# Design review: a minibinder against a Lutibacter SpoIIAA-like protein

The target was a SpoIIAA-like protein from Lutibacter, possibly a single domain of it.

Target sequence: MVSSTNKFKIYPEYNLVIELHSGTLNLTSYLNFKKKLFTHKEFKSGMNYFINLKKVNFDAPTKDIEKFADFNNQRPSFSERRKIALVTDTPSQVVSTTIYKSLLSNHNQDIEIFSTNEKALSWLITEPITQARYKEVLAEL

Starting binder sequence: MRSDEELFEEFFRELAREWRTGYVNVRISKRELRRFLRMISRGELRLGRDPERYFERAWRELR

The predicted pose of the binder on its target:
């Protein structure tokens, strides 16, 4: 059975979490992944997110998407506003993320959907960064 | 004035157009989206029960 792969990397200096997902993303594997992320020593609740969905296969988009949105809507409100970039490459991914975004309540978060890594990263990193460091981050996406 | 299906077709055209440029700014309200999803589940839309078909059609037309 093909399972999902879920990885993260944290850049505290840019207040940034990068999530790399592949395969079939289901609620159980996503929750297990988030638990590992939220307990990581470098994680802080106000960080921004680059979420790479380009290799994710969404099965039944409407029902599963509603479950993901319900999970997000049930999370405690954060005091810090955070940016979440959903990066997509396929029609299934664009439609699924658009439905997801539309089902969310206001949770002190800006969620935007992108088709390129560069536009998403540029939107997320607001601190000064050298061109060399920016390219290094892009290589990890 | 416009039918519900025409409104959703326009939404997917805007979605495809913006996505081609790099990011998506178009929005649909929670109420409108749930109405669309109900119509799809009931087979009331001509492109069938798959919302991806609406995006794929719009994407092809943007040559």
């Amino acid at each position: 059975m093909v399972s999902s792969t879920n990885k993260f990397k944290i850049y505290p200096e840019y207040n940034l979490v990068i999530e790399l997902h592949s395969g079939t993303l289901n609620l159980t594997s996503y929750l297990n992944f988030k638990k590992k992320l939220f307990t990581h020593k470098e994680f802080k609740s106000g960080m921004n997110y680059f979420i790479n969905l380009k290799k994710v296969n969404f099965d039944a988009p409407t029902k599963d998407i509603e479950k993901f949105a319900d999970f997000n809507n049930q999370r405690p409100s954060f005091s810090e506003r955070r940016k979440i970039a959903l990066v997509t490459d396929t029609p299934s991914q664009v439609v699924s993320t658009t439905i997801y975004k539309s089902l969310l309540s206001n949770h002190n978060q800006d969620i935007e959907i992108f088709s390129t890594n560069e536009k998403a990263l540029s939107w997320l990193i607001t601190e000064p960064i050298t061109q060399a460091r920016y390219k290094e981050v892009l290589a990890e996406l | 004035m416009r039918s519900d299906e025409e409104l959703f077709e326009e939404f997917f055209r805007e979605l495809a157009r913006e996505w081609r440029t790099g990011y998506v700014n178009v929005r649909i309200s929670k109420r409108e989206l749930r109405r669309f999803l109900r119509m799809i589940s009931r087979g009331e839309l001509r492109l069938g029960r798959d919302p991806e078909r609406y995006f794929e059609r719009a994407w092809r037309e943007l040559r």

The target's site centred on a largely hydrophobic helix bearing Pro91, Ser92, Val94, Val95, Thr98 and Ile99. Beside it, a strand and loop from Glu112 to Ser115 offered backbone hydrogen bonds. All structures and outcomes here were computed rather than measured, so every binding effect is a prediction.

## 1. Tyr23→Arg/Val24→Ile/Ser41→Asp

In the starting binder, loop residues Tyr23 and Val24 touched target Phe114 and Ile113 respectively, while Ser41 in helix 2 had no stable partner. Our model estimated that the substitutions boosted binding, and the variant became the running best.

The pose shifted, Arg23 formed a salt bridge with target Glu112, and Asp41 hydrogen-bonded to target Thr62. Ile24 kept the backbone pairing with target Ile113. The polar additions may have helped, but none was isolated.

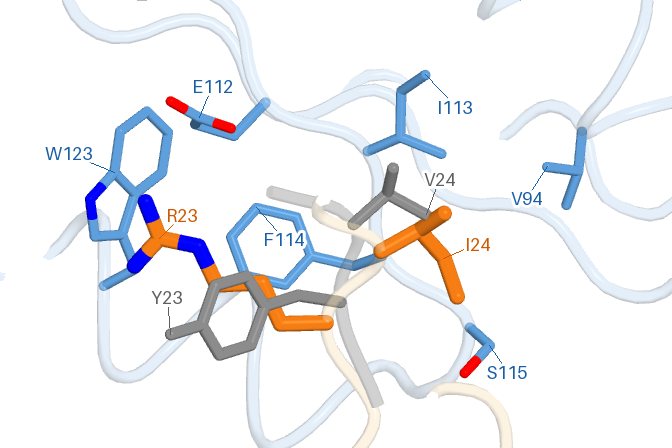
Tyr23→Arg/Val24→Ile near target Glu112, Ile113 and Phe114, with old side chains gray, new ones orange and target residues blue. Dashes in these pictures mark polar contacts in a single prediction; some don't hold up in repeat predictions, and the text doesn't count them.

## 2. Arg23→Ile/Ile40→Thr

Binder Arg23 contacted target Glu112 and Phe114, and Ile40 in helix 2 leaned on target Thr62. The thing to know about this pair is that it greatly weakened the predicted interaction.

The pose moved, Ile23 retained only target Phe114, and Thr40 made no lasting contact. Losing the salt bridge, the hydrophobic bulk at position 40, or both could have been responsible.

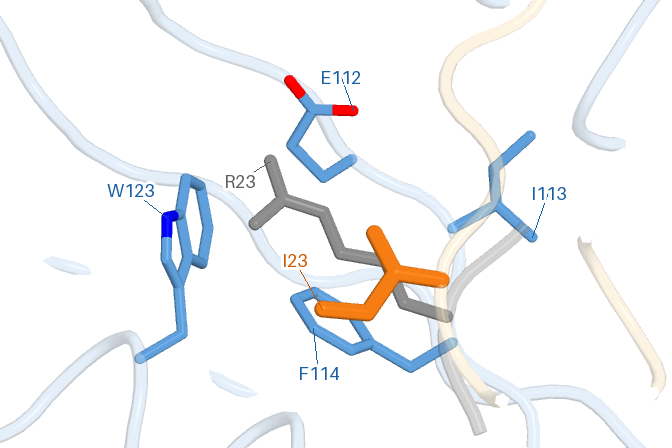
Arg23→Ile beside target Glu112 and Phe114.

## 3. Phe12→Met

Phe12 in binder helix 1 rested against target Val95. With methionine put in its place, predicted affinity rose sharply, and the substitution was carried forward.

Met12 still touched target Val95, now joined by binder Phe8, and binder Glu52 reached target Ser92. A flexible side chain probably let the helices settle better than the rigid ring had.

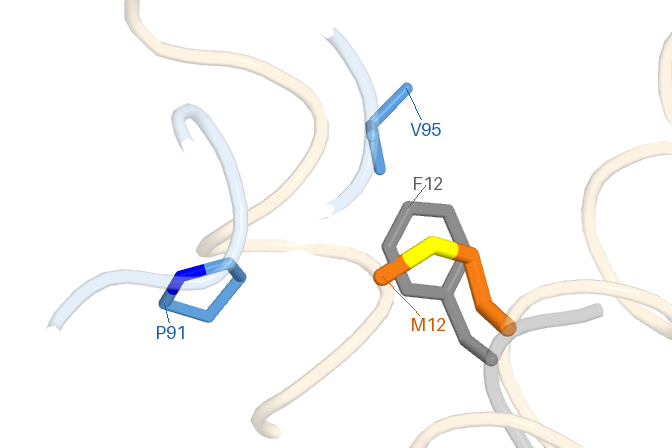
Phe12→Met beside target Pro91 and Val95.

## 4. Trp19→Met/Leu47→Ser

Trp19 in binder helix 1 covered target Asp89, Thr90, Pro91 and Val94, while the loop backbone at Leu47 hydrogen-bonded to target Ser92. Engineered into the running best, the substitutions severely loosened modelled binding.

The binder could no longer be placed reliably. The broad indole ring may have been an anchor, although the serine could also have done harm.

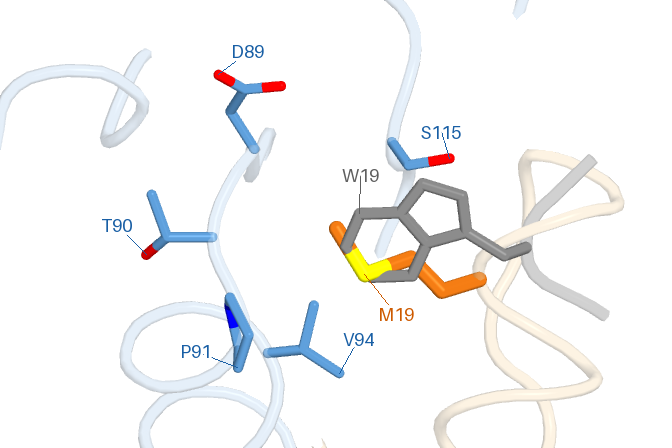
Trp19→Met with target Asp89, Thr90, Pro91 and Val94.

## 5. Leu37→Glu/Leu47→Phe/Arg49→Lys

Leu37 in binder helix 2 touched target Thr62. In the following loop, Leu47 bonded to target Ser92 and Arg49 grazed it. Our model estimated that the substitutions greatly diminished binding.

Phe47 gained packing against target Phe58 and Val95, but Glu37 sat near target Glu66, and binder Asp41 lost its hydrogen bond. Repulsion between the glutamates plausibly outweighed the added packing.

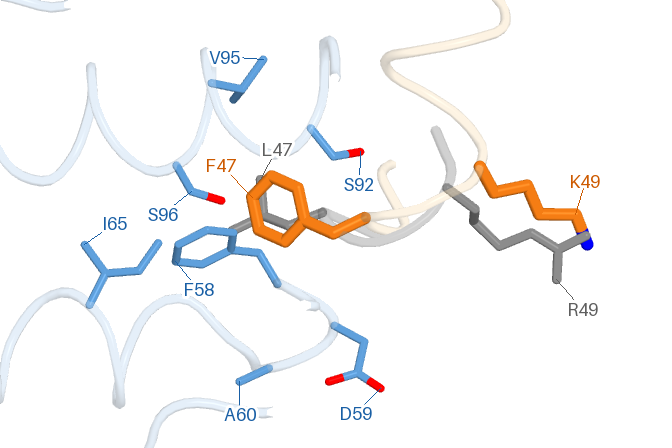
Leu47→Phe/Arg49→Lys near target Phe58, Ser92 and Val95.

## 6. Arg20→Pro/Phe36→Ile

Neither Arg20 in binder helix 1 nor Phe36 in helix 2 consistently touched the target. Replacing both strengthened the predicted interaction, giving a new running best.

Pro20 remained out of contact and Ile36 only brushed target Val95 and Ile99. Elsewhere, binder Leu15 gained target Pro91 and binder Ile24 gained target Phe114, while some other contacts lapsed. The benefit may have come indirectly, through the binder's own packing.

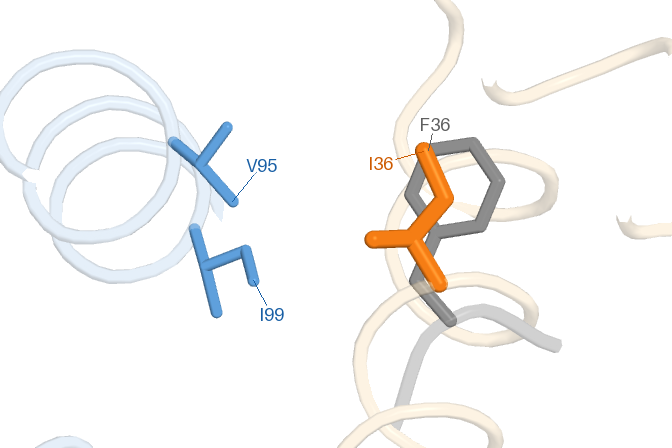
Phe36→Ile near target Val95 and Ile99.

## 7. Leu33→Ile/Leu37→Ile/Glu52→Ser

In binder helix 2, Leu33 met target Thr98 and Ser102, and Leu37 met target Ile99. Glu52 in helix 3 hydrogen-bonded to the side chain and backbone of target Ser92. With these substitutions in the binder, predicted affinity fell steeply.

Both isoleucines reached target Ile99, but Ser52 merely skimmed target Pro91. Serine was probably too short to keep the hydrogen bonds, and β-branched isoleucines may also have strained their helix.

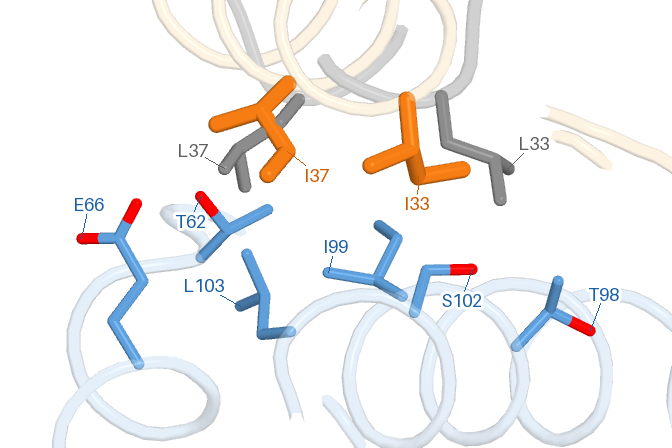
Leu33→Ile/Leu37→Ile near target Thr62, Ile99 and Ser102.

## 8. Asn25→Ser/Arg49→Ile

Binder loop residues Asn25 and Arg49 made only glancing contact with target Glu112 and Ser92 respectively. Built into the running best, the pair loosened modelled binding considerably.

Neither replacement engaged the target, and binder Phe8, Leu15 and Ile24 each lost some packing. The faint original contacts did not explain so large an effect.

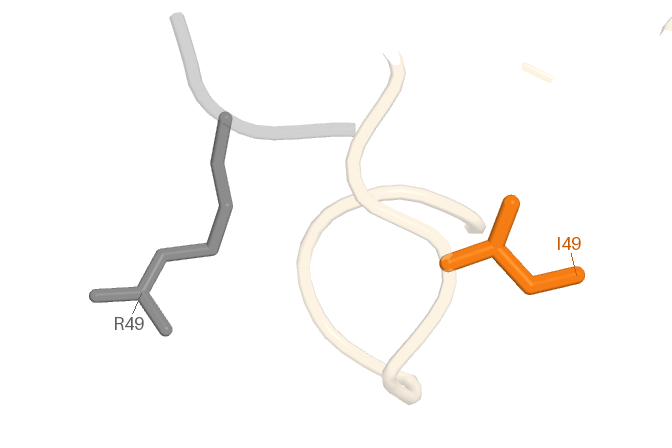
Arg49→Ile, with the old binder overlaid on the new pose and no target residue close enough to draw.

## 9. Pro51→Tyr/Phe55→Gln

In binder helix 3, Pro51 nestled against target Pro91, Ser92 and Val95, and Phe55 lay on target Pro91. Our model estimated that the substitutions diminished binding substantially.

Both positions kept their partners, and Tyr51 added a hydrogen bond to the backbone of target Ser92. However, binder Leu47 and Gly48 lost their respective contacts with target Phe58 and Ser92. Tyrosine may have displaced that loop, or glutamine may have covered the target's proline poorly.

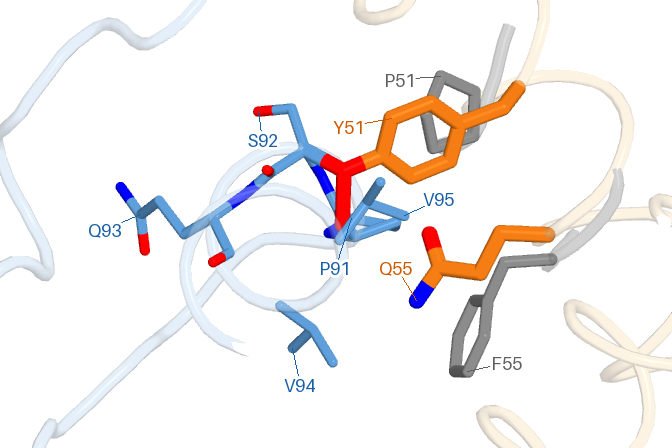
Pro51→Tyr/Phe55→Gln near target Pro91, Ser92 and Val95.

## 10. Leu15→Trp/Leu47→Tyr

Leu15 in binder helix 1 touched target Pro91 and Val94, while binder Leu47 now lay against target Phe58 and Val95. Introducing the aromatics markedly weakened the predicted interaction.

Trp15 kept the same partners, Tyr47 disengaged, and binder Trp19 lost target Thr90. The rings may have been too large for these spaces.

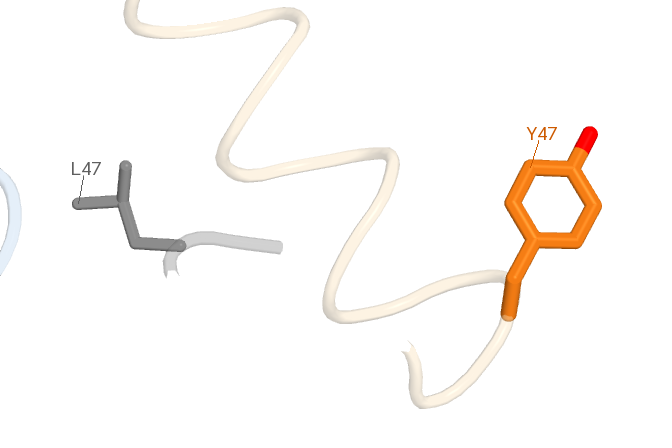
Leu47→Tyr, with the old binder overlaid on the new pose and no target residue within drawing range.

## 11. Arg23→Tyr/Leu33→Ala/Leu47→Val

Binder Arg23 paired with target Glu112, Leu33 touched target Thr98 and Ser102, and Leu47 touched target Phe58 and Val95. When the substitutions went in, predicted affinity roughly held, and the running best stayed.

Tyr23 hydrogen-bonded to target Glu112, Ala33 met target Ile99, and Val47 kept target Phe58. New packing by binder Met12 and Ile28 perhaps compensated for the smaller side chains.

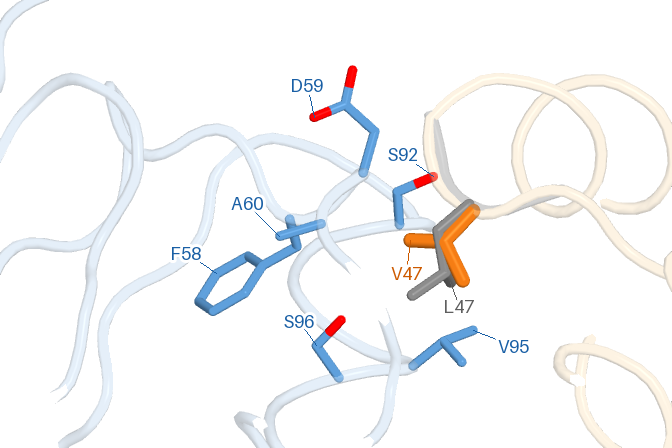
Leu47→Val near target Phe58 and Val95.

## 12. Arg23→Tyr/Ile24→Val/Glu52→Phe

Binder Arg23 and Ile24 lined target Glu112 through Ser115, and binder Glu52 hydrogen-bonded to target Ser92. Engineered into the running best, the substitutions greatly loosened modelled binding.

Val24 preserved the backbone pairing, but Tyr23 left target Glu112 for Lys119. Phe52 touched target Pro91 and Ser92 without hydrogen bonding, a plausible though unisolated cause.

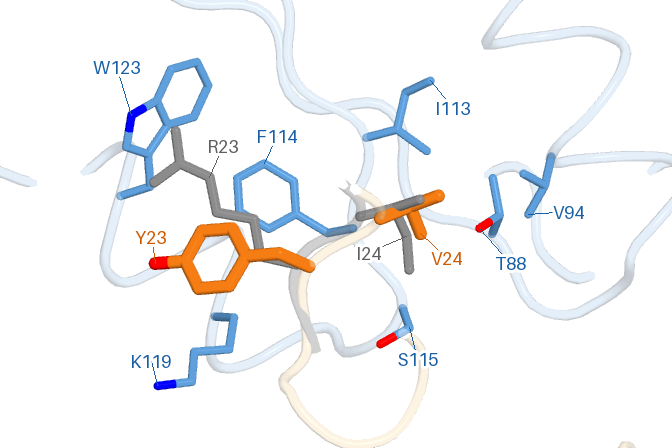
Arg23→Tyr/Ile24→Val near target Ile113, Phe114 and Lys119.

## 13. Arg23→Tyr

Binder Arg23 lay against target Phe114 and formed a salt bridge with target Glu112. Our model estimated that tyrosine alone did not appreciably change binding, so arginine was retained.

Tyr23 touched both residues and hydrogen-bonded to the glutamate, suggesting that a positive charge was dispensable here.

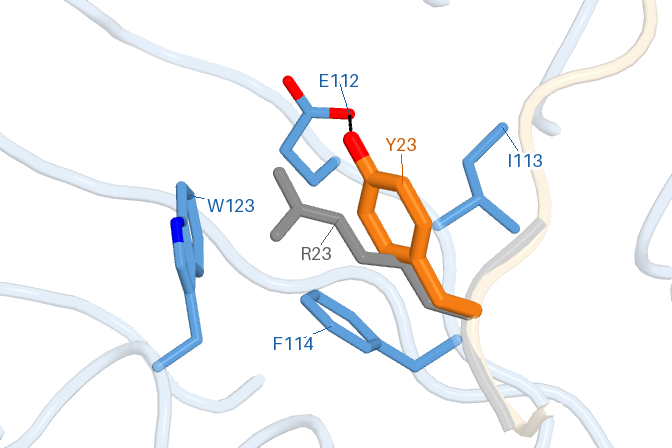
Arg23→Tyr beside target Glu112 and Phe114.

## 14. Leu15→Val/Arg23→Met/Glu52→Leu

Binder Leu15 covered target Pro91 and Val94, while Arg23 and Glu52 made polar contacts with target Glu112 and Ser92. This combination weakened the predicted interaction by a wide margin.

Val15 no longer reached target Pro91, Met23 packed without a salt bridge, and Leu52 lost target Ser92. The result again pointed to position 52, though the other substitutions may have contributed.

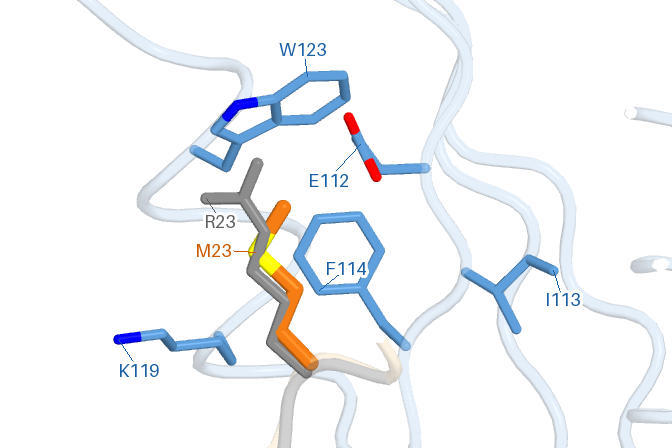
Arg23→Met near target Glu112, Phe114 and Lys119.

## 15. Phe11→Trp/Arg23→Gln

Phe11 in binder helix 1 touched target Val95 and Thr98, and binder Arg23 touched target Glu112 and Phe114. With both replaced, predicted affinity held about level, leaving the running best in place.

Trp11 kept its partners, while Gln23 retained only target Phe114. The salt bridge again seemed optional, unless tryptophan offset its loss.

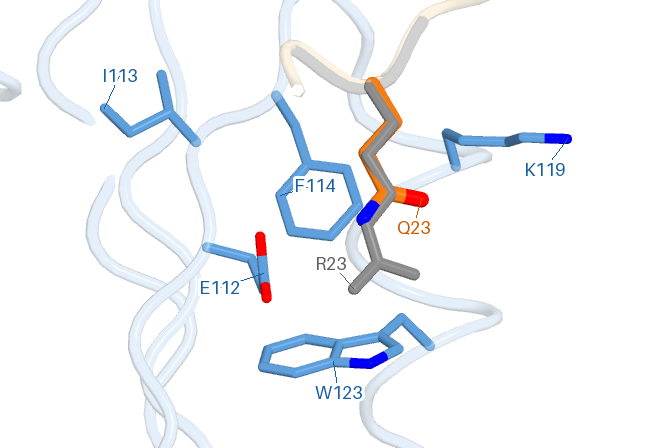
Arg23→Gln near target Glu112 and Phe114.

## 16. Leu15→Met/Gly22→Lys/Arg23→Tyr

Binder Leu15 touched target Pro91 and Val94, loop residue Gly22 paired backbones with target Ser115, and Arg23 engaged target Glu112 and Phe114. Added to the running best, the substitutions drastically loosened modelled binding.

No dependable pose emerged. Since Tyr23 alone had been tolerated, suspicion fell on Met15 or on losing glycine, which may have allowed a turn that lysine disfavors.

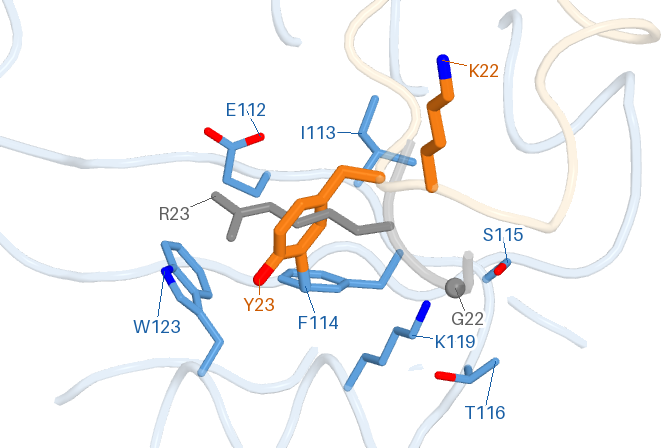
Gly22→Lys/Arg23→Tyr with target Glu112, Phe114 and Ser115.

## The final design

Variant 6 was the overall best and was predicted to bind far better than the start. It carried Phe12→Met/Arg20→Pro/Tyr23→Arg/Val24→Ile/Phe36→Ile/Ser41→Asp.

Final binder sequence: MRSDEELFEEFMRELAREWPTGRINVRISKRELRRILRMIDRGELRLGRDPERYFERAWRELR

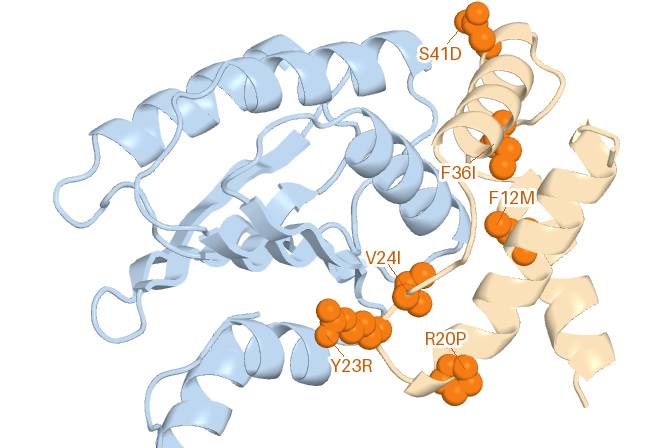
The final complex, with the target pale blue, the binder pale orange and side chains that differ from the start as orange spheres.

## What this target wants from a binder

The predictions favored hydrophobic cover over the target helix from Pro91 to Ile99, supplied by binder Phe8, Phe11, Leu15, Trp19, Leu33, Leu37, Leu47, Pro51 and Phe55. Methionine over phenylalanine at binder position 12 was the only gain traced to a single substitution. Smaller aliphatic residues at 33 and 47, and tryptophan at 11, were tolerated in combinations.

The favored designs also paired the backbones of binder Gly22 and Ile24 with target Ser115 and Ile113, and hydrogen-bonded binder Glu52 to target Ser92. Binder position 23 accepted arginine, tyrosine or, alongside Trp11, glutamine, each lying against target Phe114.

The cautions came from combined substitutions and so remain inferences. In the binder, the predictions argued against shrinking Trp19, replacing Gly22 or Leu15, making position 52 short or nonpolar, putting an aromatic at 47, disturbing the Pro51 and Phe55 pair, or placing an acid at 37 near target Glu66.